Designing a minibinder against a streptococcal DUF2969 protein

Our target is a DUF2969 domain-containing protein from Streptococcus, or possibly one domain of it. The site combines an exposed strand edge, a lysine-rich stretch near the amino terminus, and a helix bearing hydrophobic and acidic side chains.

The target sequence: MSKKDKKIEIQINDAKVVVNKATIEGFELLVGKKVIGQIVEIDGKFAVVDKENVVGFHKKMDDAVAAIIESYNLNH

The starting binder, 87 residues long: SEEEEEALELAKKGKIIIAFPLEEEDMKDILEEFVEEVEKGNLKPNKEGFKKFLKSLAGDGKVIIPESYYEFMLKNYKEVVEKRKKQ

In silico complex, binder last:
Amino acid sequence: MSKKDKKIEIQINDAKVVVNKATIEGFELLVGKKVIGQIVEIDGKFAVVDKENVVGFHKKMDDAVAAIIESYNLNH
Amino acid sequence: SEEEEEALELAKKGKIIIAFPLEEEDMKDILEEFVEEVEKGNLKPNKEGFKKFLKSLAGDGKVIIPESYYEFMLKNYKEVVEKRKKQ
């Protein structure tokens, strides 16, 4: 019951992301070996990508990451 | 921008981002520990105090705390304090 067991460690790596049948350089977030979300920069904004579809746009990278974390936590 | 570069630098270095669960039971456990630090006089019972507490749990990693986590703290703080007094 350590408070250390409560935190979630997320790796962020460079990745090739497919959006609308195009491959774009972007990022992926992983918990362990599981990809929990992807991000690409489009027109100066950060797009969250889920299964090749944009599901949200954010002005800052950290906001896009936070949206992925919230989605992961709600569905986990 | 500088914020973009911060997250991009973490990706290039393979750094770990630290997040915390949003499940009610886990968040209440974390909140109870925060209340203890406030009662000791180490932290203030506000958003900045809670952020400081969570950063102390994260170690060397970059912490990203969704706004909903702070909202949970604000909604549940008084309940946790009252529960502790009744036990």

Every structure and binding effect here is predicted; none is measured. Throughout, positions refer to the binder, while names such as K6 refer to the target. The binder's strand, positions 16 to 20, pairs with the target's backbone at I8 and I10. Each step modifies the running best, initially the starting binder.

We begin with E to K at position 4, E to A at 33, L to D at 57 and P to I at 66. Position 4 lies near the like-charged E41, 33 and 57 touch K3, and 66 touches I69 and E70. In this variant, the predicted hold is far weaker. No reliable pose emerges, so we cannot assign blame.

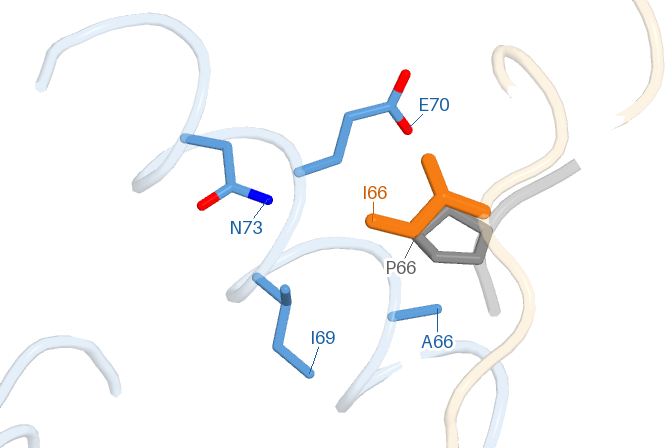
P to I at position 66 near target I69 and E70, with the old side chain gray, the new orange and target residues blue. Only one of the repeated predictions is pictured each time, with dashes for its possible hydrogen bonds; the description keeps to bonds found in a majority of the models.

Next come E to S at position 4, near E41; P to K at 21, against K6; and E to K at 23, grazing H76. Predicted binding is better, and this becomes the running best. Lysine 21 hydrogen-bonds to the backbones of D5 and K6 and touches I8. Unlike proline, it has a backbone NH, which plausibly extends the strand pairing. Removing the repulsion near E41 may also help.

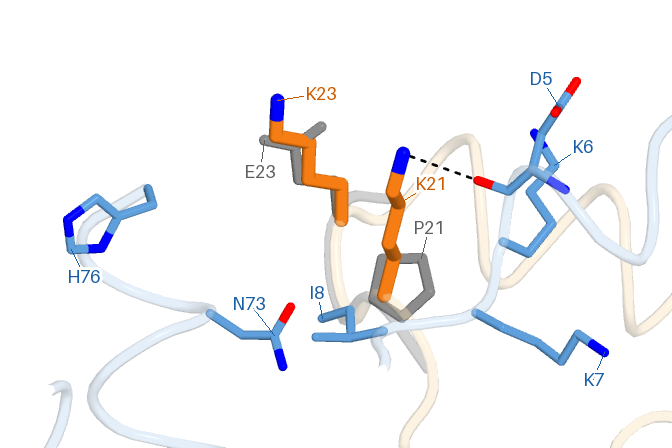
P to K at position 21 and E to K at 23, with target D5, K6 and H76.

Now take I to T at position 17, F to K at 20 and L to Y at 57, which touch I12 and V65, K7, and K3, respectively. These substitutions are expected to weaken the complex greatly. The pose is uncertain; a less hydrophobic strand may be responsible.

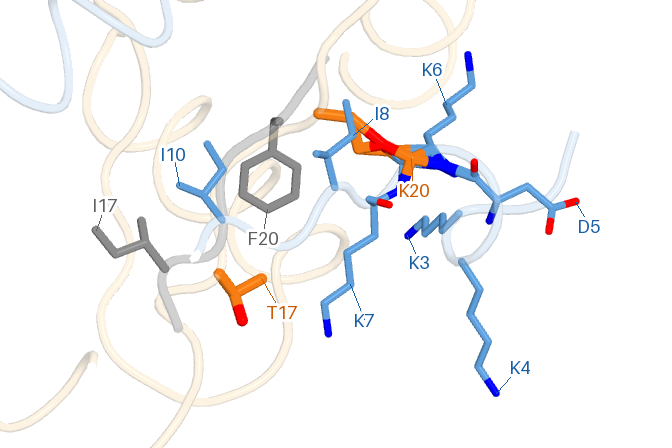
F to K at position 20 and I to T at 17, with target K7 and I10.

We try K to I at position 15, K to H at 23, E to Q at 33 and P to H at 66. In order, the originals pair with I12's backbone, graze H76, form a salt bridge with K3 and touch E70. The calculation predicts much weaker binding, with no dependable structure to explain it.

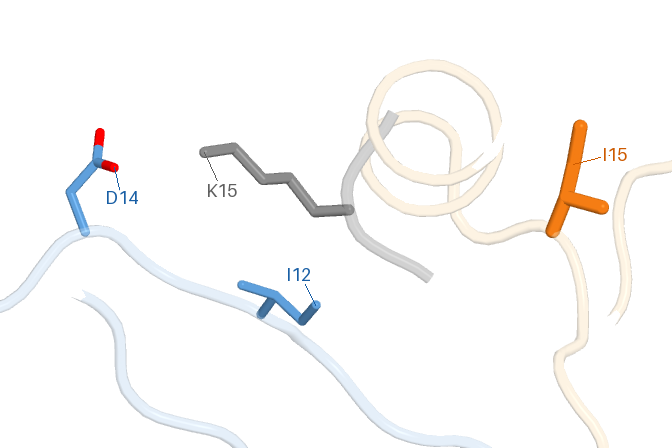
K to I at position 15, overlaid on the earlier pose beside target I12 and D14.

Consider I to T at position 17, I to R at 18, K to I at 23 and I to M at 64. The first two lie along the target's strand, 23 brushes H76, and 64 rests on D62, V65, A66 and I69. The modelled hold is far weaker. The placement is unresolved, but losing three interface isoleucines could cost packing.

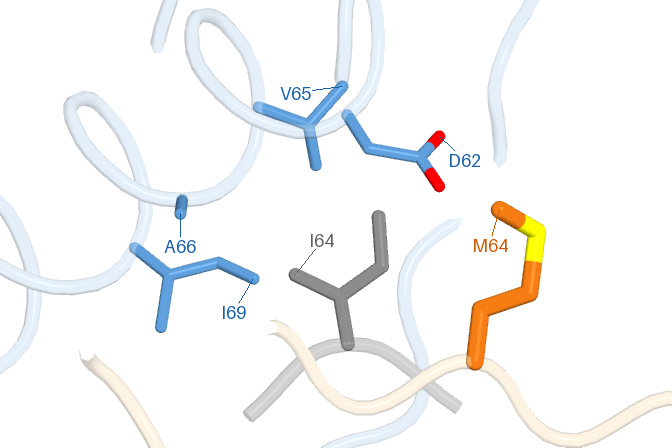
I to M at position 64, overlaid on the earlier pose beside target V65 and I69.

Another step pairs I to E at position 18, against K7 and E9, with K to T at 23, beside H76. Predicted binding is worse than that of the running best. The glutamate forms a salt bridge with K7 but also approaches E9, so repulsion and lost packing may outweigh the gain.

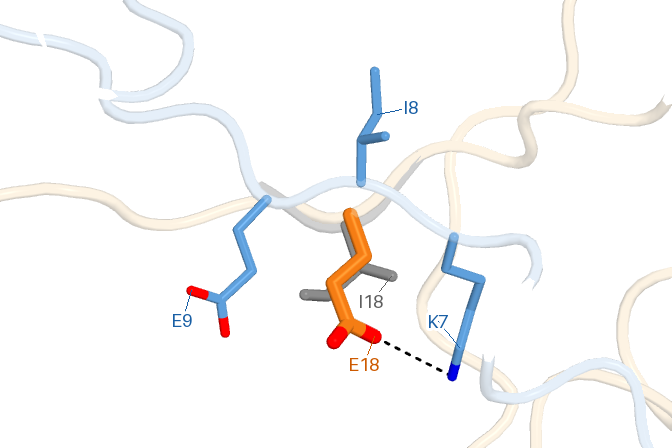
I to E at position 18, with target K7 and E9.

Then come I to T at position 16, which touches Q11, and Y to M at 69, which has no lasting contact. The pair is expected to strengthen the complex, and both carry forward. Threonine hydrogen-bonds to Q11 and rests against E9, while methionine stays out of contact. A small polar side chain may suit these polar neighbours.

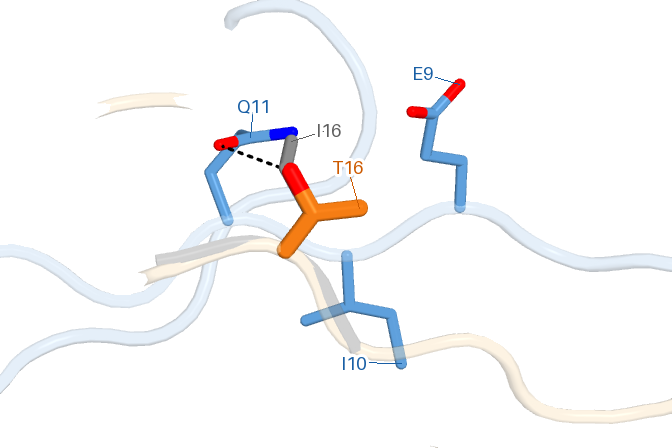
I to T at position 16, with target E9 and Q11.

We try T to Y at position 16, beside E9 and Q11, and P to L at 66, against A66 and E70. The calculation predicts much weaker binding. Tyrosine touches Q11 but loses the hydrogen bond and E9. Leucine keeps proline's partners, yet position 64 loses I69, suggesting a disturbed loop.

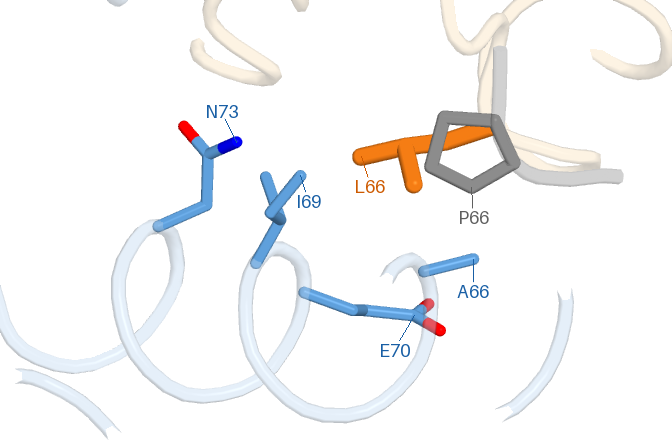
P to L at position 66, with target A66 and E70.

Next are K to L at position 15, F to H at 20, K to E at 21 and S to V at 68, whose partners include I12, K7, D5 and E70, respectively. The predicted hold is far weaker. No convincing pose appears, though valine could not keep serine's hydrogen bond to E70.

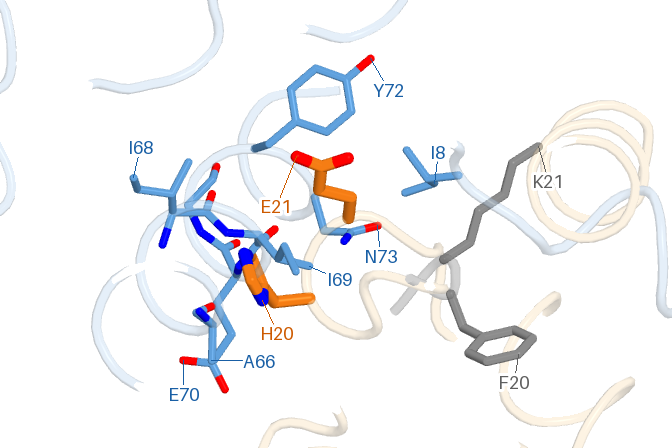
K to E at position 21 and F to H at 20, overlaid on the earlier pose with target I8 and N73.

Take A to T at position 19, F to S at 20, K to G at 23 and I to L at 64. Positions 19 and 64 share I69, 20 touches K7, and 23 skims N73 and H76. Computed binding is far worse than that of the running best. Without a trustworthy pose, the cause stays open.

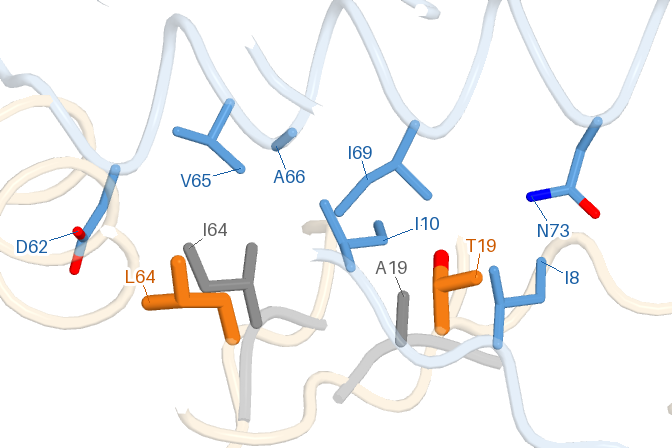
I to L at position 64 and A to T at 19, overlaid on the earlier pose with target I8 and I69.

Now come K to R at position 15, I to V at 18, F to G at 20 and I to L at 64. The originals meet I12, K7 and E9 along the target's strand, and its helix around V65. These are expected to weaken the complex greatly. The pose is unsettled; glycine, a poor strand former, may contribute.

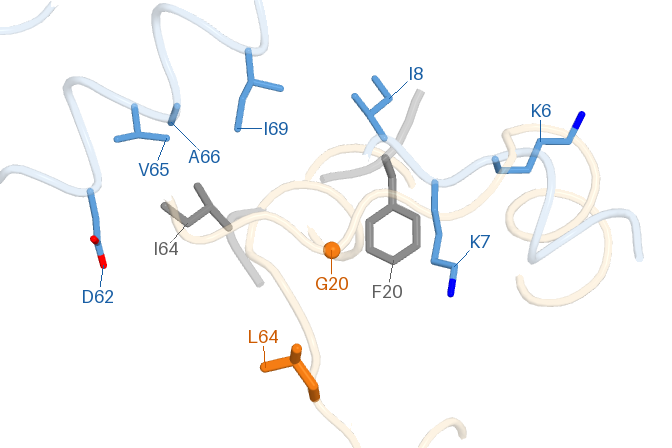
I to L at position 64 and F to G at 20, overlaid on the earlier pose with target K7 and V65.

We combine I to R at position 17, against I12, with K to M at 21, which meets D5, K6 and I8. The calculation predicts much weaker binding. It yields no reliable placement, but arginine would bring a charge into hydrophobic surroundings.

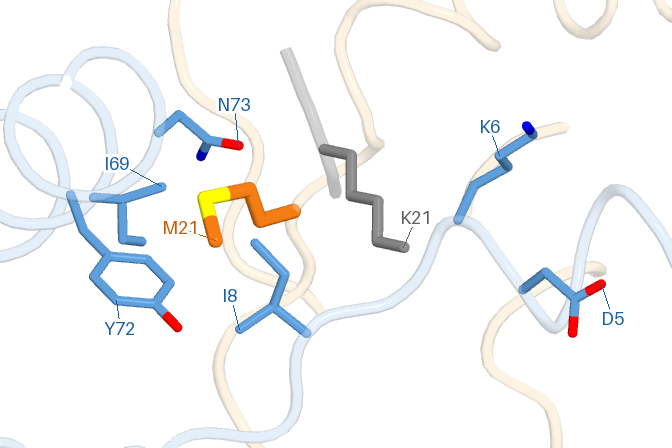
K to M at position 21, overlaid on the earlier pose with target D5, K6 and I8.

Consider T to R at position 16, beside E9 and Q11, and A to I at 19, which pairs with I8 and touches I69. The modelled hold is far weaker. Arginine gains a salt bridge with E9 and isoleucine adds packing against I8 and I10, but hydrogen bonds to I12 and N73 vanish at either end of the binder's strand. Extra bulk may shift its seating.

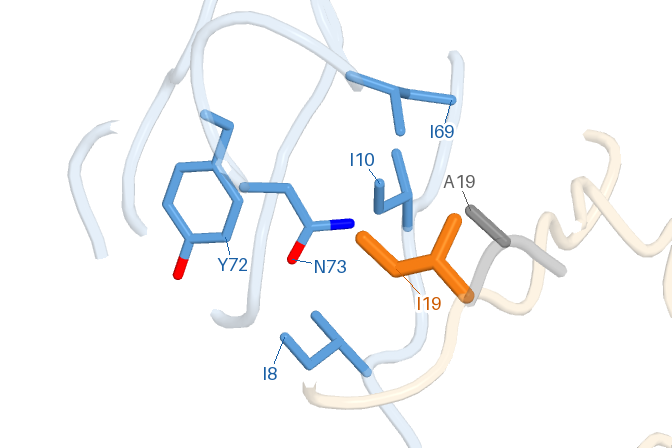
A to I at position 19, with target I8, I10 and I69.

Then we try A to Q at position 19, against I69, and K to H at 62, which forms a salt bridge with D62. Predicted binding is far worse than that of the running best. No clear pose results; crowding and the lost charge are both plausible causes.

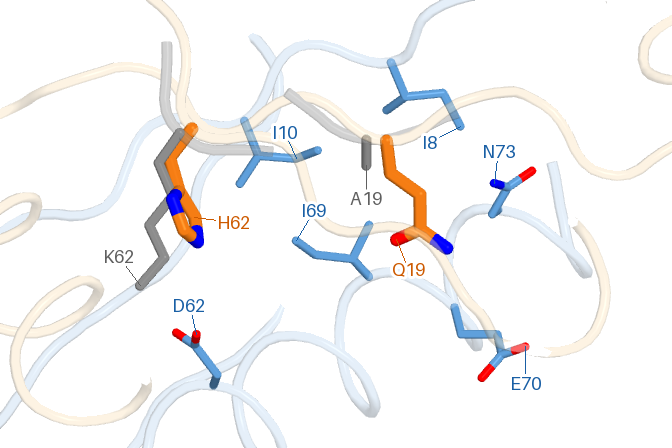
A to Q at position 19 and K to H at 62, with target I69 and D62.

Next are L to V at position 22, touching E70 and N73, and E to I at 33, touching S2 and K3. The pair is expected to weaken the complex. Packing against N73 and K3 survives, while the E70 contact and hydrogen bonds to N73 and S2 disappear. We cannot tell which loss matters.

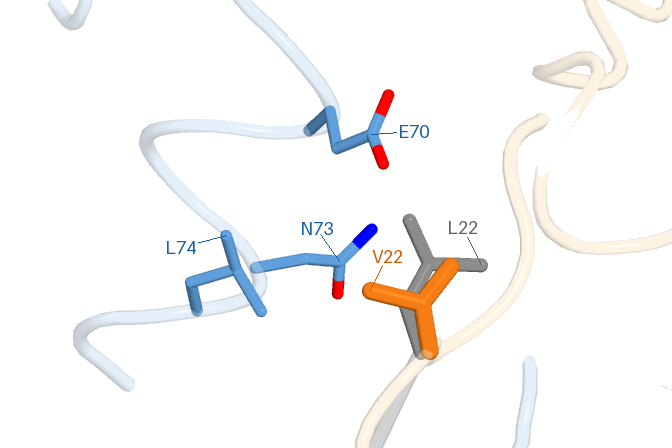
L to V at position 22, with target E70 and N73.

Now take E to S at position 3, A to L at 7 and L to I at 8, none in steady contact, plus D to E at 29, salt-bridged to K6. The calculation predicts stronger binding, and all four carry forward. Serine hydrogen-bonds to D62, leucine meets M61 and D62, isoleucine reaches F27 and F46, and glutamate keeps the bridge. The binder's first helix probably gains by covering this hydrophobic patch, although position 16 loses its bond to Q11.

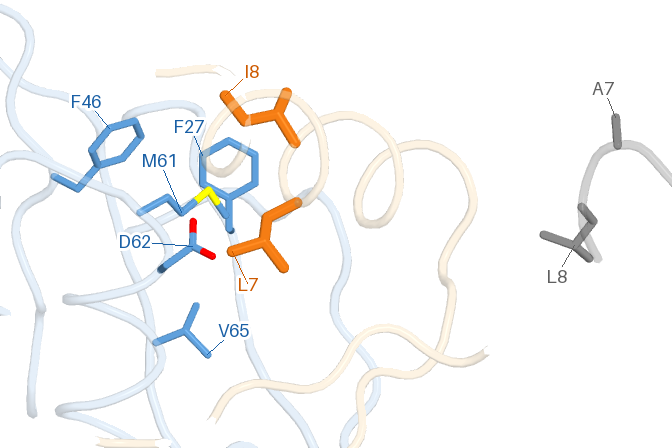
A to L at position 7 and L to I at 8, with the old binder overlaid on the new pose beside target F27, F46 and M61.

We try I to L at position 17, I to V at 18, F to Y at 20 and K to N at 21, which together run along the target from D5 to I10. The predicted hold is weaker. Backbone pairing persists, but these positions lose side-chain contacts with D5, I8 and E9, and 26 loses its salt bridge with K6. Pairing alone seems insufficient to preserve the fit.

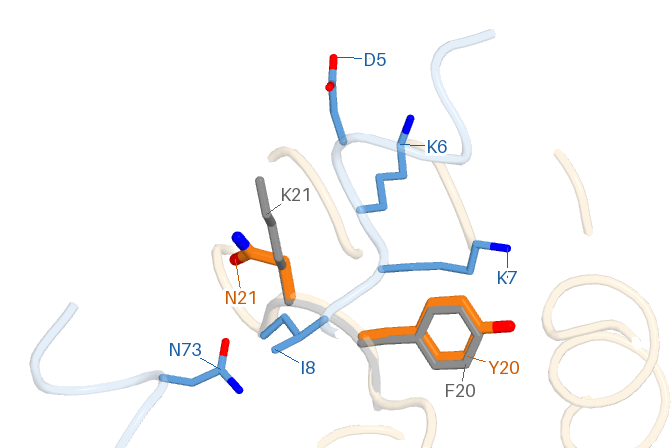
K to N at position 21 and F to Y at 20, with target D5, K6 and K7.

Consider L to N at position 22, touching E70 and N73, and G to L at 61, which has no regular partner. Predicted binding is better than that of the running best, and both are kept. Asparagine retains only packing against N73, and leucine finds no steady partner, so the contacts do not explain the gain.

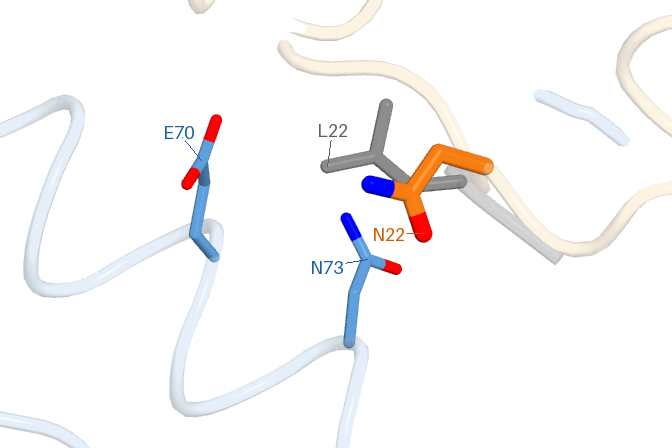
L to N at position 22, with target E70 and N73.

That gives the overall best, predicted to bind far better than the start: SESSEELIELAKKGKTIIAFKNKEEDMKEILEEFVEEVEKGNLKPNKEGFKKFLKSLAGDLKVIIPESMYEFMLKNYKEVVEKRKKQ

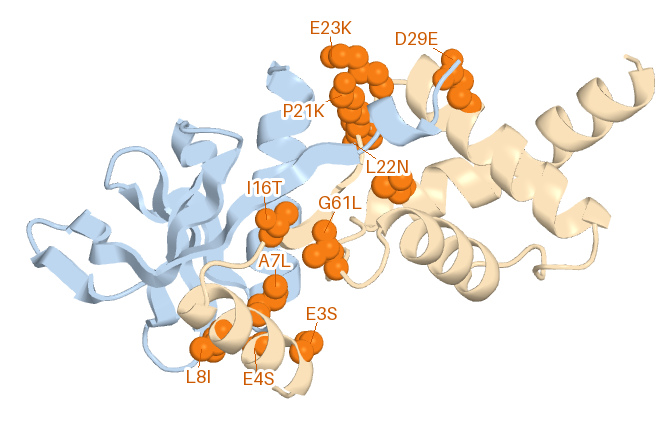
The final complex, with the target pale blue, the binder pale orange and side chains that differ from the start as orange spheres.

So what does this target want? Substitutions always came in groups, so individual preferences are inferences. The predictions favor backbone pairing from positions 15, 17, 19 and 21 to the target's I12, I10, I8 and K6. Along that stretch they favor small, polar threonine at 16, isoleucines at 17 and 18, compact alanine at 19, phenylalanine at 20 and lysine at 21.

Around the strand, they favor hydrophobic side chains at 7 and 8 over F27, F46 and M61, with isoleucine at 64 and proline at 66 against the target's helix. The best model also has acids at 26, 29 and 33 facing K6 and K3, lysine at 62 facing D62, and serines at 3, 4 and 68 making hydrogen bonds. The predictions argue against bulk at 16 or 19, polar or charged replacements at 17 and 18, and changes at 20, 64 or 66.